# Reading a Basic Helix: Questions at the SdhE Surface

The surface at stake is one helix of a small bacterial protein, plus the loops at either end of it. It bristles with positively charged arginine and lysine, with a few greasy side chains set among them. The protein is the FAD assembly factor SdhE from Rhodobacterales, which helps attach the FAD cofactor to succinate dehydrogenase.

Target sequence: MSEPREIRLKRLRLRAWHRGIKEMDLILGGWADRNLSDATDADLDAFEAVMAEADHDLYQWISGQAEAPSELSAMVDRIGADMRPTLGRGA

The binder is a 63-residue miniprotein that lays its first and third helices against this surface.

Starting binder sequence: SEREIRREVAELIEDMYRAGIPSERVRRRALRMLAEGVSIIAILDLLDEAYREWRRRRAREAQ

A model of the two together, with the target as the first chain:
Amino acid sequence: MSEPREIRLKRLRLRAWHRGIKEMDLILGGWADRNLSDATDADLDAFEAVMAEADHDLYQWISGQAEAPSELSAMVDRIGADMRPTLGRGA
Amino acid sequence: SEREIRREVAELIEDMYRAGIPSERVRRRALRMLAEGVSIIAILDLLDEAYREWRRRRAREAQ
Repeated sequence: MSEPREIRLKRLRLRAWHRGIKEMDLILGGWADRNLSDATDADLDAFEAVMAEADHDLYQWISGQAEAPSELSAMVDRIGADMRPTLGRGA
Repeated sequence: SEREIRREVAELIEDMYRAGIPSERVRRRALRMLAEGVSIIAILDLLDEAYREWRRRRAREAQ
């Protein structure tokens, strides 16, 4: 029987990379590639809950245009903080 | 490529089935959706539902 964690990580990574909006693919897929392998079960639960939300809501929260629901805000903040300076601060 | 992505999804379906996560009926539905060109997003949503059901079963077994 395959290990459930490894299968869970594969499923979450595929979901993160295949949102249908290129920016969201890069934001969520990039975070998953950098962070999922070392994530705790609690982190995986939080990330999965974030990914259950609609892309337009996620983009607004990650970009700071709206405040995330309190139960999601810690993971949304981590995703936003993990986004590198290459996302173009300053203008 | 689209072909490579669909191959990865097919592999995920089989991996999850071998781990006992989706039922045979859900596996067949996911594979049929894939073959018919259904959105990968919709297929992954179906697999998420199967995963949540599986987690609930495992949680009961651990009690």

On the target, the helix offers Ile7, Lys10, Arg11, Leu14 and Arg15; the loops add the first few residues and His18 to Gly20. Nobody has made or tested any of these binders: the structures are computed, and every effect on binding is a prediction.

Each round changes the template, meaning the best design so far. An edit enters the template only if the predicted binding improves.

## Round 1: L44N

Q: Leu44 sits on the binder's helix 3, against the target's Leu14 and Arg15. If L44N were made, would you call the result a stronger or weaker binder?

A: Stronger, by prediction, so Asn44 joins the template. Its side chain hydrogen-bonds to the backbone of Leu14, and its own backbone hydrogen-bonds to Arg15. The binder's Ile40 now reaches Leu14 too, although Asp48 loses a salt bridge with Arg15. A likely reason is that a small polar side chain can pair with exposed backbone here, which leucine cannot do.

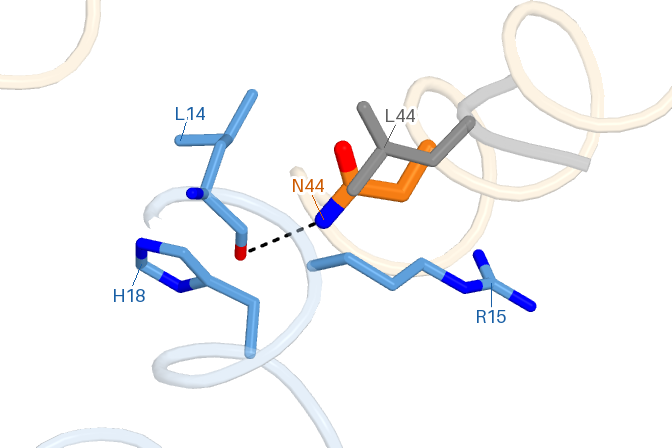
Close-up of L44N, with the old side chain in gray, the new one in orange and the target's Leu14, Arg15 and His18 in blue. The close-ups each come from a single predicted structure, whose polar contacts are dashed; only those that persist from model to model count as bonds in the text.

## Round 2: R58F

Q: Arg58, near the end of helix 3, hydrogen-bonds through its side chain to the backbone of the target's Met1 and rests against that residue. Suppose R58F were present. Would this binder become a poorer binder of the target?

A: Yes, a poorer one is predicted, and Arg58 stays. Phe58 finds no lasting contact with the target, while Asp48 regains its salt bridge with Arg15. Phenylalanine trades a charged side chain for a bulky aromatic one, but the contacts alone do not settle why that costs binding.

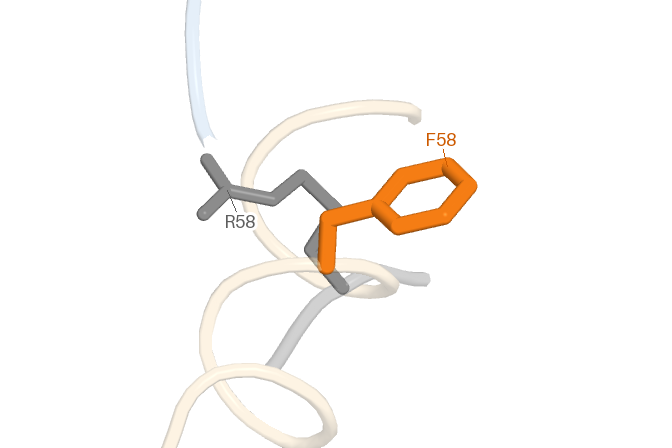
Close-up of R58F, with the old binder laid onto the new pose and no target residue close enough to be drawn.

## Round 3: D15M, I21L and I41V

Q: Here are three edits at once. On helix 1, Asp15 forms a salt bridge with the target's Lys10 and lies against Ile7. In the loop that follows, Ile21 only grazes Glu3. On helix 3, Ile41 sits against Arg19 and Gly20. Thinking about D15M, I21L and I41V together for the binder. Worth it?

A: Probably not; binding is predicted to fall steeply, and the template keeps all three old residues. Met15 touches Glu6, Ile7 and Lys10 but cannot form the salt bridge, though Glu11 picks one up with Lys10. Leu21 and Val41 make only glancing contact, and both Ile40 and Asn44 lose touch with Leu14. Losing the charge at 15 may matter, but the bundle cannot say which edit does the damage.

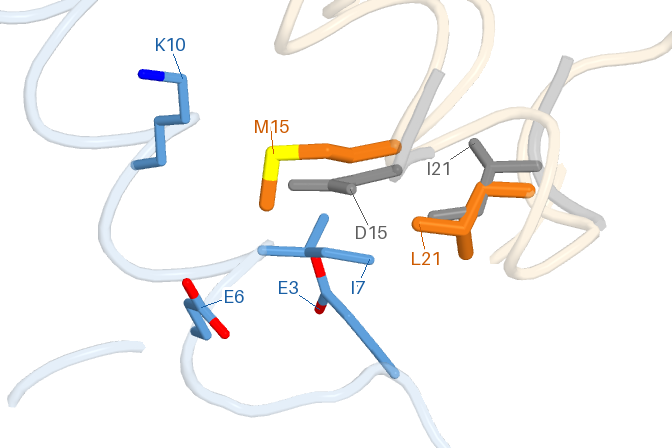
Close-up of D15M and I21L, with the target's Glu3, Glu6, Ile7 and Lys10.

## Round 4: N44E

Q: Asn44, now in the template, hydrogen-bonds to the backbone of Leu14 and lies against Leu14 and Arg15. Tell me plainly whether N44E helps or harms the binder's binding.

A: Harms, according to the prediction, so asparagine remains. Glu44 hydrogen-bonds to the backbone of Arg15 and to His18 instead. Around it, Val9 and Ile40 both come away from Leu14, and Ile41 from Arg19. Probably the longer, charged side chain suits the neighborhood of greasy Leu14 less well than compact, neutral asparagine.

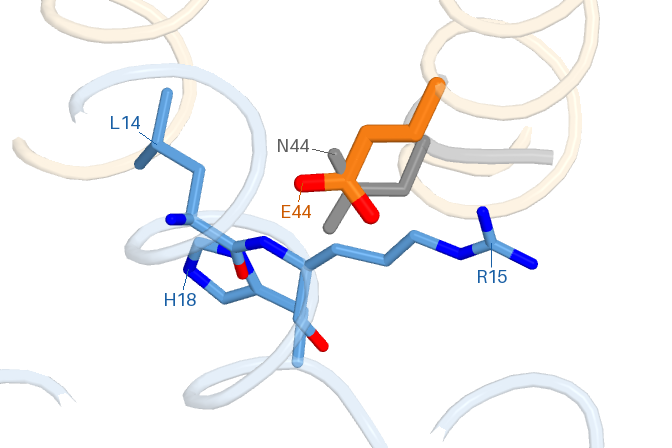
Close-up of N44E, with the target's Leu14, Arg15 and His18.

## Round 5: W54I

Q: Trp54, on helix 3, covers the target's Ser2 and Glu3. If W54I were made, would you call the result a stronger or weaker binder?

A: Weaker, the model predicts, and the tryptophan stays. Ile54 makes no steady contact with the target. Isoleucine is greasy but much smaller than tryptophan, and the likely cost is the broad contact with the target's first loop.

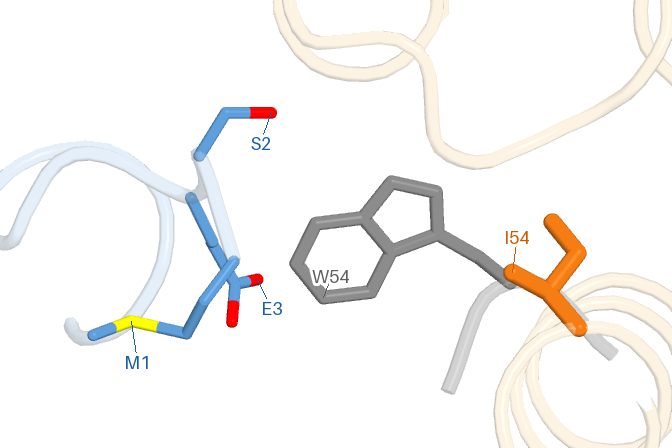
Close-up of W54I, with the target's Met1, Ser2 and Glu3.

## Round 6: M16D

Q: Met16, on helix 1, lies along the target's Arg11. Suppose M16D were present, placing a negative charge near that arginine. Would this binder become a poorer binder of the target?

A: Yes, a much poorer one is predicted, and methionine is kept. No reliable bound structure emerges, so there are no new contacts to read. The opposite charge does not rescue the design. It seems that the long, greasy side chain matters more here than an attraction to arginine.

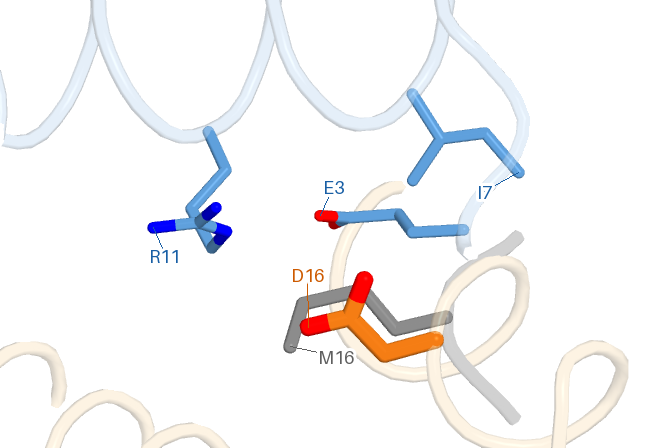
Close-up of M16D, with the target's Glu3, Ile7 and Arg11.

## Round 7: V9K

Q: Val9, also on helix 1, nestles against the target's Leu14. Thinking about V9K for the binder. Worth it?

A: Probably not; binding is predicted to fall sharply, so valine holds its place. Again the model cannot settle on a trustworthy pose. A plausible reason is that lysine puts a positive charge beside a greasy leucine, on a surface already crowded with positive charge.

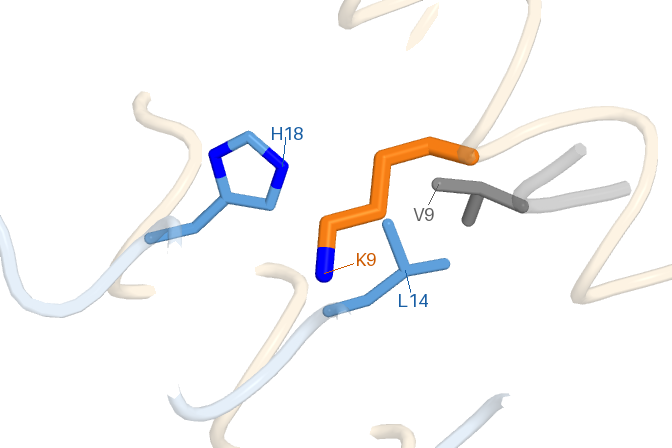
Close-up of V9K, with the target's Leu14 and His18.

## Round 8: I41A

Q: Ile41 appeared earlier in a bundle; now it changes alone. It rests on the target's Arg19 and Gly20. Tell me plainly whether I41A helps or harms the binder's binding.

A: Harms, in the computed ranking, and isoleucine stays. Ala41 just brushes His18 and Arg19, and neighboring Ile40 loses Leu14. Asp48 does gain a salt bridge with Arg15, but that does not make up the difference. The simplest inference is that alanine is too small to fill the space.

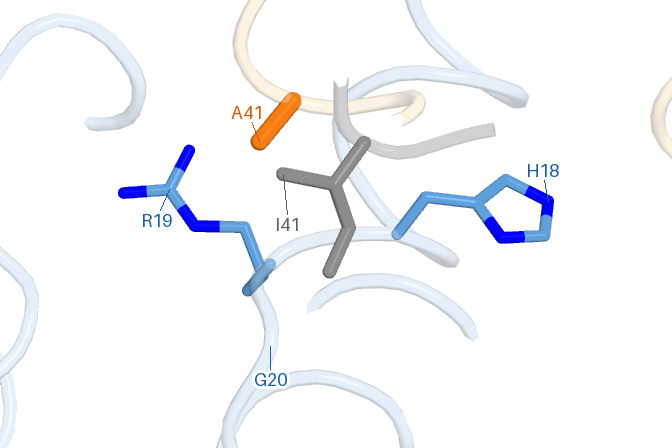
Close-up of I41A, with the target's His18, Arg19 and Gly20.

## Round 9: R58M

Q: Back to Arg58 and its hydrogen bond to the backbone of Met1. If R58M were made, would you call the result a stronger or weaker binder?

A: Neither; it is predicted to be comparable to before, and the template is unchanged. Met58 has no steady target contact, just like Phe58. So the arginine's contact with Met1 appears to contribute little, and its loss alone does not explain the poorer showing of phenylalanine.

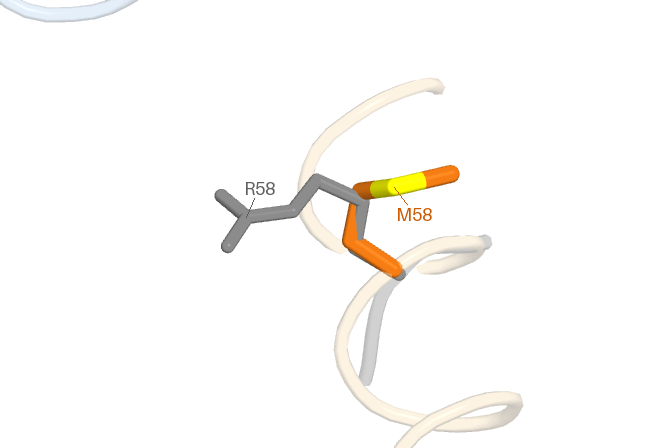
Close-up of R58M, with the old binder laid onto the new pose and no target residue close enough to be drawn.

## Round 10: E8S

Q: Glu8, on helix 1, is only just within reach of the target's Arg13. Suppose E8S were present. Would this binder become a poorer binder of the target?

A: No, the prediction is about as good as before, and glutamate stays by default. Ser8 has no lasting contact, and Ile5 drifts off His18. Since Glu8 is barely engaged in this template, there is probably little for serine to lose.

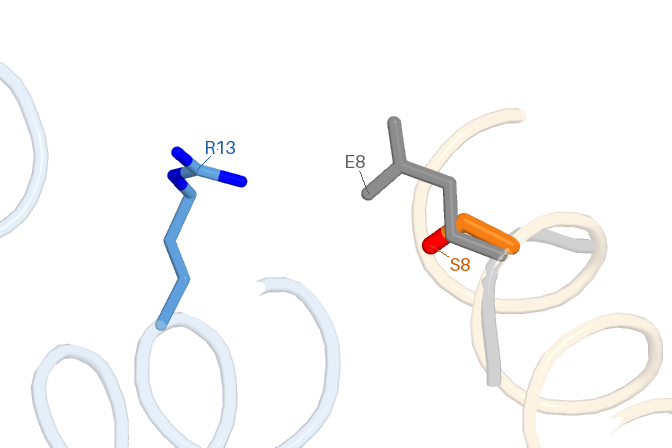
Close-up of E8S, with the target's Arg13.

## Round 11: R58E

Q: The same Arg58 can also have its charge reversed. Its partner is still the backbone of Met1. Thinking about R58E for the binder. Worth it?

A: Not for binding; no change is expected, and arginine remains. Glu58 also hydrogen-bonds to the backbone of Met1. Backbone can pair with either kind of side chain, which may be why the sign of the charge matters little here.

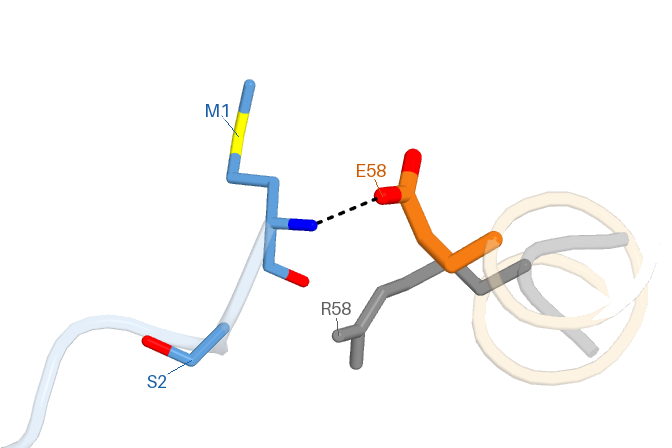
Close-up of R58E, with the target's Met1 and Ser2.

## Round 12: D48N

Q: Asp48, on helix 3, lies against the target's Arg15 but also sits uncomfortably near Glu48 of the target, which carries the same charge. Tell me plainly whether D48N helps or harms the binder's binding.

A: Harms, by prediction, even though it removes that clash of like charges. The template keeps its aspartate. Asn48 still touches Arg15, but Asp45 nearby loses its salt bridge with that arginine. Less negative charge facing Arg15 is one possible cause; the contacts do not prove it.

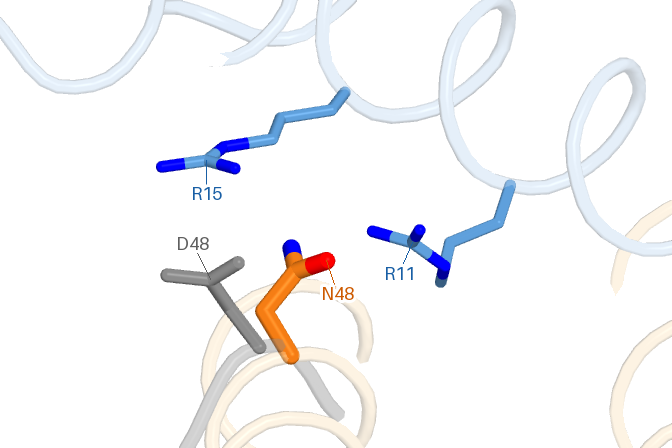
Close-up of D48N, with the target's Arg11 and Arg15.

## Round 13: Y51L

Q: Tyr51, on helix 3, lies against the target's Glu3 and Arg11. If Y51L were made, would you call the result a stronger or weaker binder?

A: Stronger, the model predicts, so Leu51 enters the template beside Asn44. The new residue touches the same two partners. Around it, Arg55 forms a salt bridge with Glu3, though it also comes near like-charged Arg11, and Asp48 forms one with Arg15. Perhaps leucine keeps the greasy contact while the rearranged charges add to it.

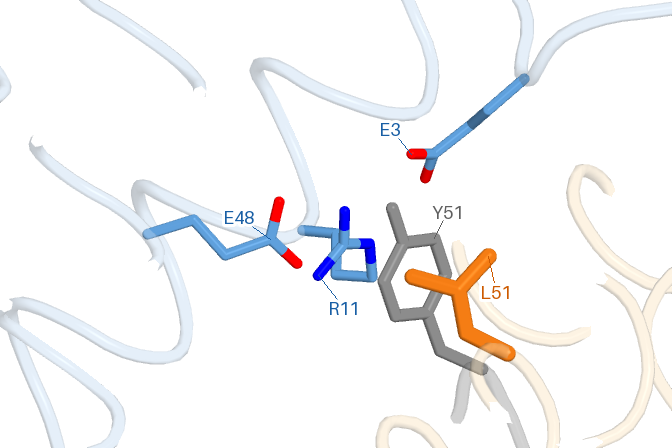
Close-up of Y51L, with the target's Glu3, Arg11 and Glu48.

## Round 14: M16A

Q: Met16 still lies along Arg11. Suppose M16A were present, smaller but uncharged. Would this binder become a poorer binder of the target?

A: Yes, a far poorer one is predicted, and methionine is retained. Ala16 loses Arg11 and makes only slight contact with Ile7. As with aspartate, the change removes a long, greasy side chain, so size probably matters here as well as the absence of charge.

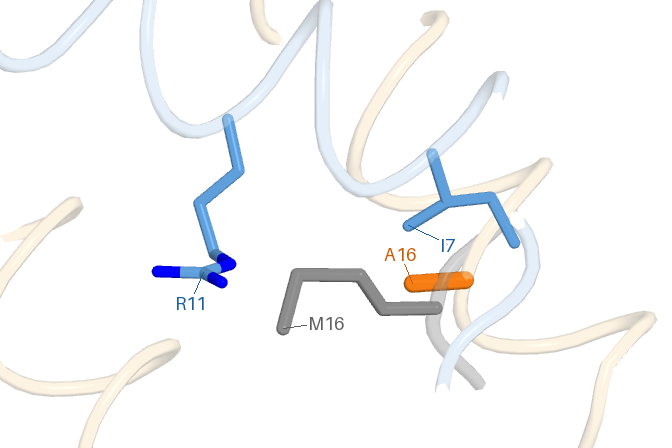
Close-up of M16A, with the target's Ile7 and Arg11.

## Round 15: I40V

Q: Ile40, on helix 3, touches the target's Leu14 and His18. Thinking about I40V for the binder. Worth it?

A: Not for binding; the predicted strength hardly moves, and isoleucine stays for now. Val40 keeps His18 but lets go of Leu14. The two side chains are both greasy and close in size, which likely explains the small effect.

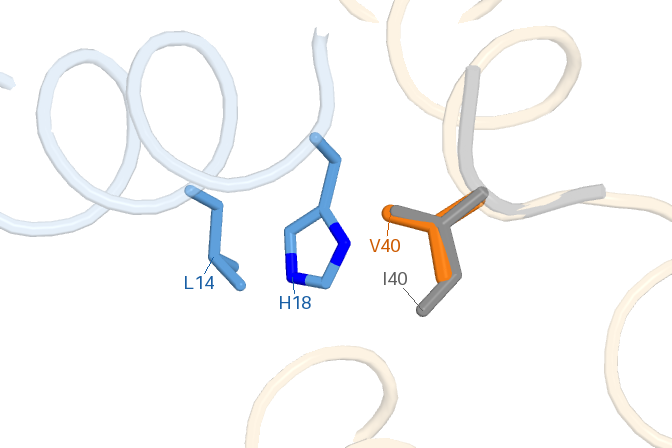
Close-up of I40V, with the target's Leu14 and His18.

## Round 16: I21K

Q: Ile21, in the loop after helix 1, barely meets the target's Glu3. Lysine would bring an opposite charge. Tell me plainly whether I21K helps or harms the binder's binding.

A: Harms, and badly, in the prediction; isoleucine stays. Lys21 finds no stable partner, and Trp54 loses both Ser2 and Glu3. A positive charge is probably a poor replacement for a greasy side chain beside so basic a surface.

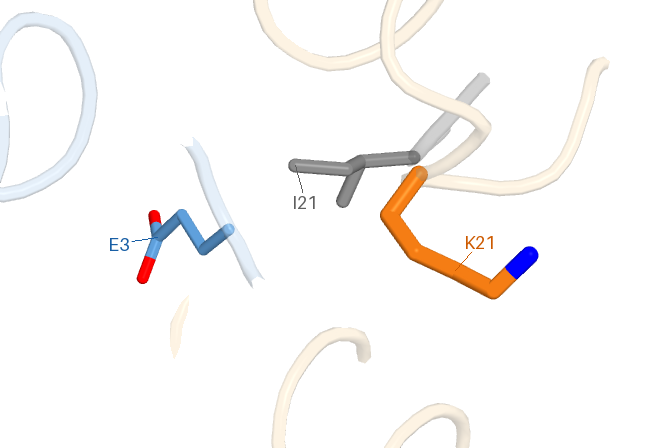
Close-up of I21K, with the target's Glu3.

## Round 17: L12V

Q: Leu12, on helix 1, lies against the target's Lys10 and Arg11. If L12V were made, would you call the result a stronger or weaker binder?

A: Neither; the computed binding is comparable to before, and leucine is kept. Val12 touches both of those residues and Leu14, and Glu11 gains a salt bridge with Lys10, while Ile40 loses Leu14. Another modest swap between greasy side chains seems to be tolerated.

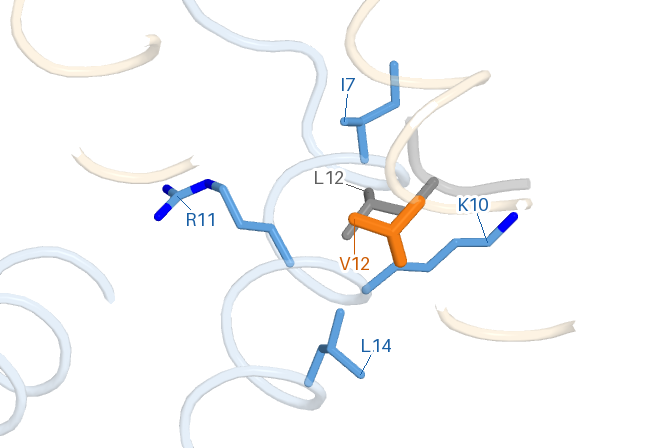
Close-up of L12V, with the target's Ile7, Lys10, Arg11 and Leu14.

## Round 18: P22M, I40V and D48L

Q: Pro22, in the loop, touches nothing on the target. Ile40 meets Leu14 and His18. Asp48 holds salt bridges with Arg11 and Arg15. Suppose P22M, I40V and D48L were present together. Would this binder become a poorer binder of the target?

A: No, a better one is predicted, and all three edits join the template. Met22 still touches nothing, Val40 keeps both partners, and Leu48 only skims Arg11, Arg15 and Glu48. Ile21 now settles on Ile7, while Met16 loses Arg11 and Arg55 loses a salt bridge with Glu48. I40V made little difference alone, but P22M and D48L have no solo test, so the gain cannot be assigned.

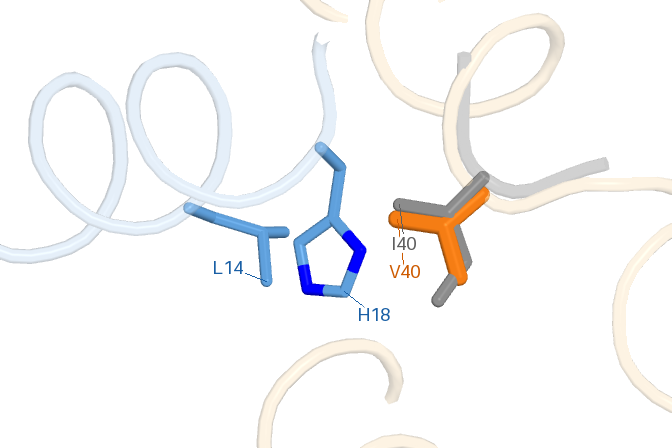
Close-up of I40V, with the target's Leu14 and His18.

## Round 19: A19L, D45S and R58Q

Q: Ala19, at the end of helix 1, skims the target's Pro4 and Ile7. Asp45, on helix 3, barely reaches Arg15. Arg58 still hydrogen-bonds to the backbone of Met1. Thinking about A19L, D45S and R58Q together for the binder. Worth it?

A: Probably not; a steep fall in binding is predicted, and none of the three is carried forward. The model offers no dependable pose, so the contacts cannot explain the result or single out an edit.

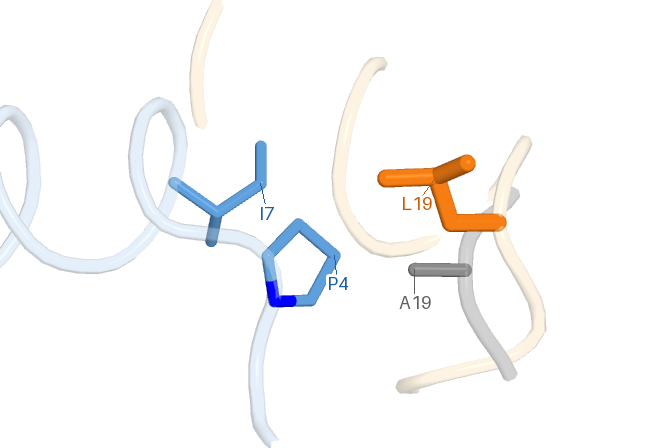
Close-up of A19L, with the target's Pro4 and Ile7.

## What this target wants from a binder

The best design overall is the template left by round 18, carrying P22M, I40V, L44N, D48L and Y51L. It is predicted to bind far better than the starting design.

Final binder sequence: SEREIRREVAELIEDMYRAGIMSERVRRRALRMLAEGVSVIAINDLLLEALREWRRRRAREAQ

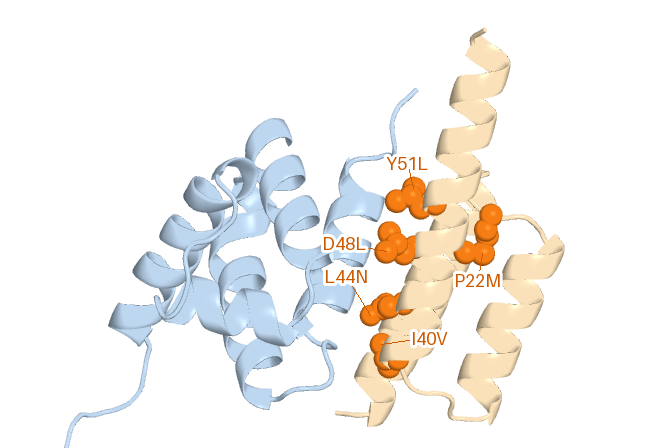
The whole final complex, with the target in pale blue, the binder in pale orange and the side chains that differ from the start shown as orange spheres.

The predictions favor a greasy core on helix 1. Position 9 suits valine against Leu14, position 12 accepts leucine or valine, and position 16 favors methionine over alanine or aspartate, even though Met16 no longer rests on Arg11 in the final model. In the loop, position 21 should stay greasy.

On helix 3, position 40 takes isoleucine or valine, and position 41 favors isoleucine over alanine. Position 44 wants asparagine, which pairs with the backbone of Leu14; leucine and glutamate both rank lower. Leucine does well at 51, and tryptophan at 54 covers Ser2 and Glu3.

Charge helps most plausibly where it meets its opposite: in the final model Asp15 pairs with Lys10, Glu8 with Arg13, and Arg55 with Glu3. The evidence is thin, though, because Asp15 was changed only in a bundle and serine at 8 cost nothing noticeable. Position 48 stays unsettled: asparagine looked worse than aspartate, yet leucine arrived in a winning bundle. Position 58 tolerates methionine or glutamate, but not phenylalanine.

What the predictions advise against is lysine at 9 or 21, aspartate at 16, and small side chains at 16 or 41. An opposite charge nearby is not reason enough to give up a well-placed greasy side chain.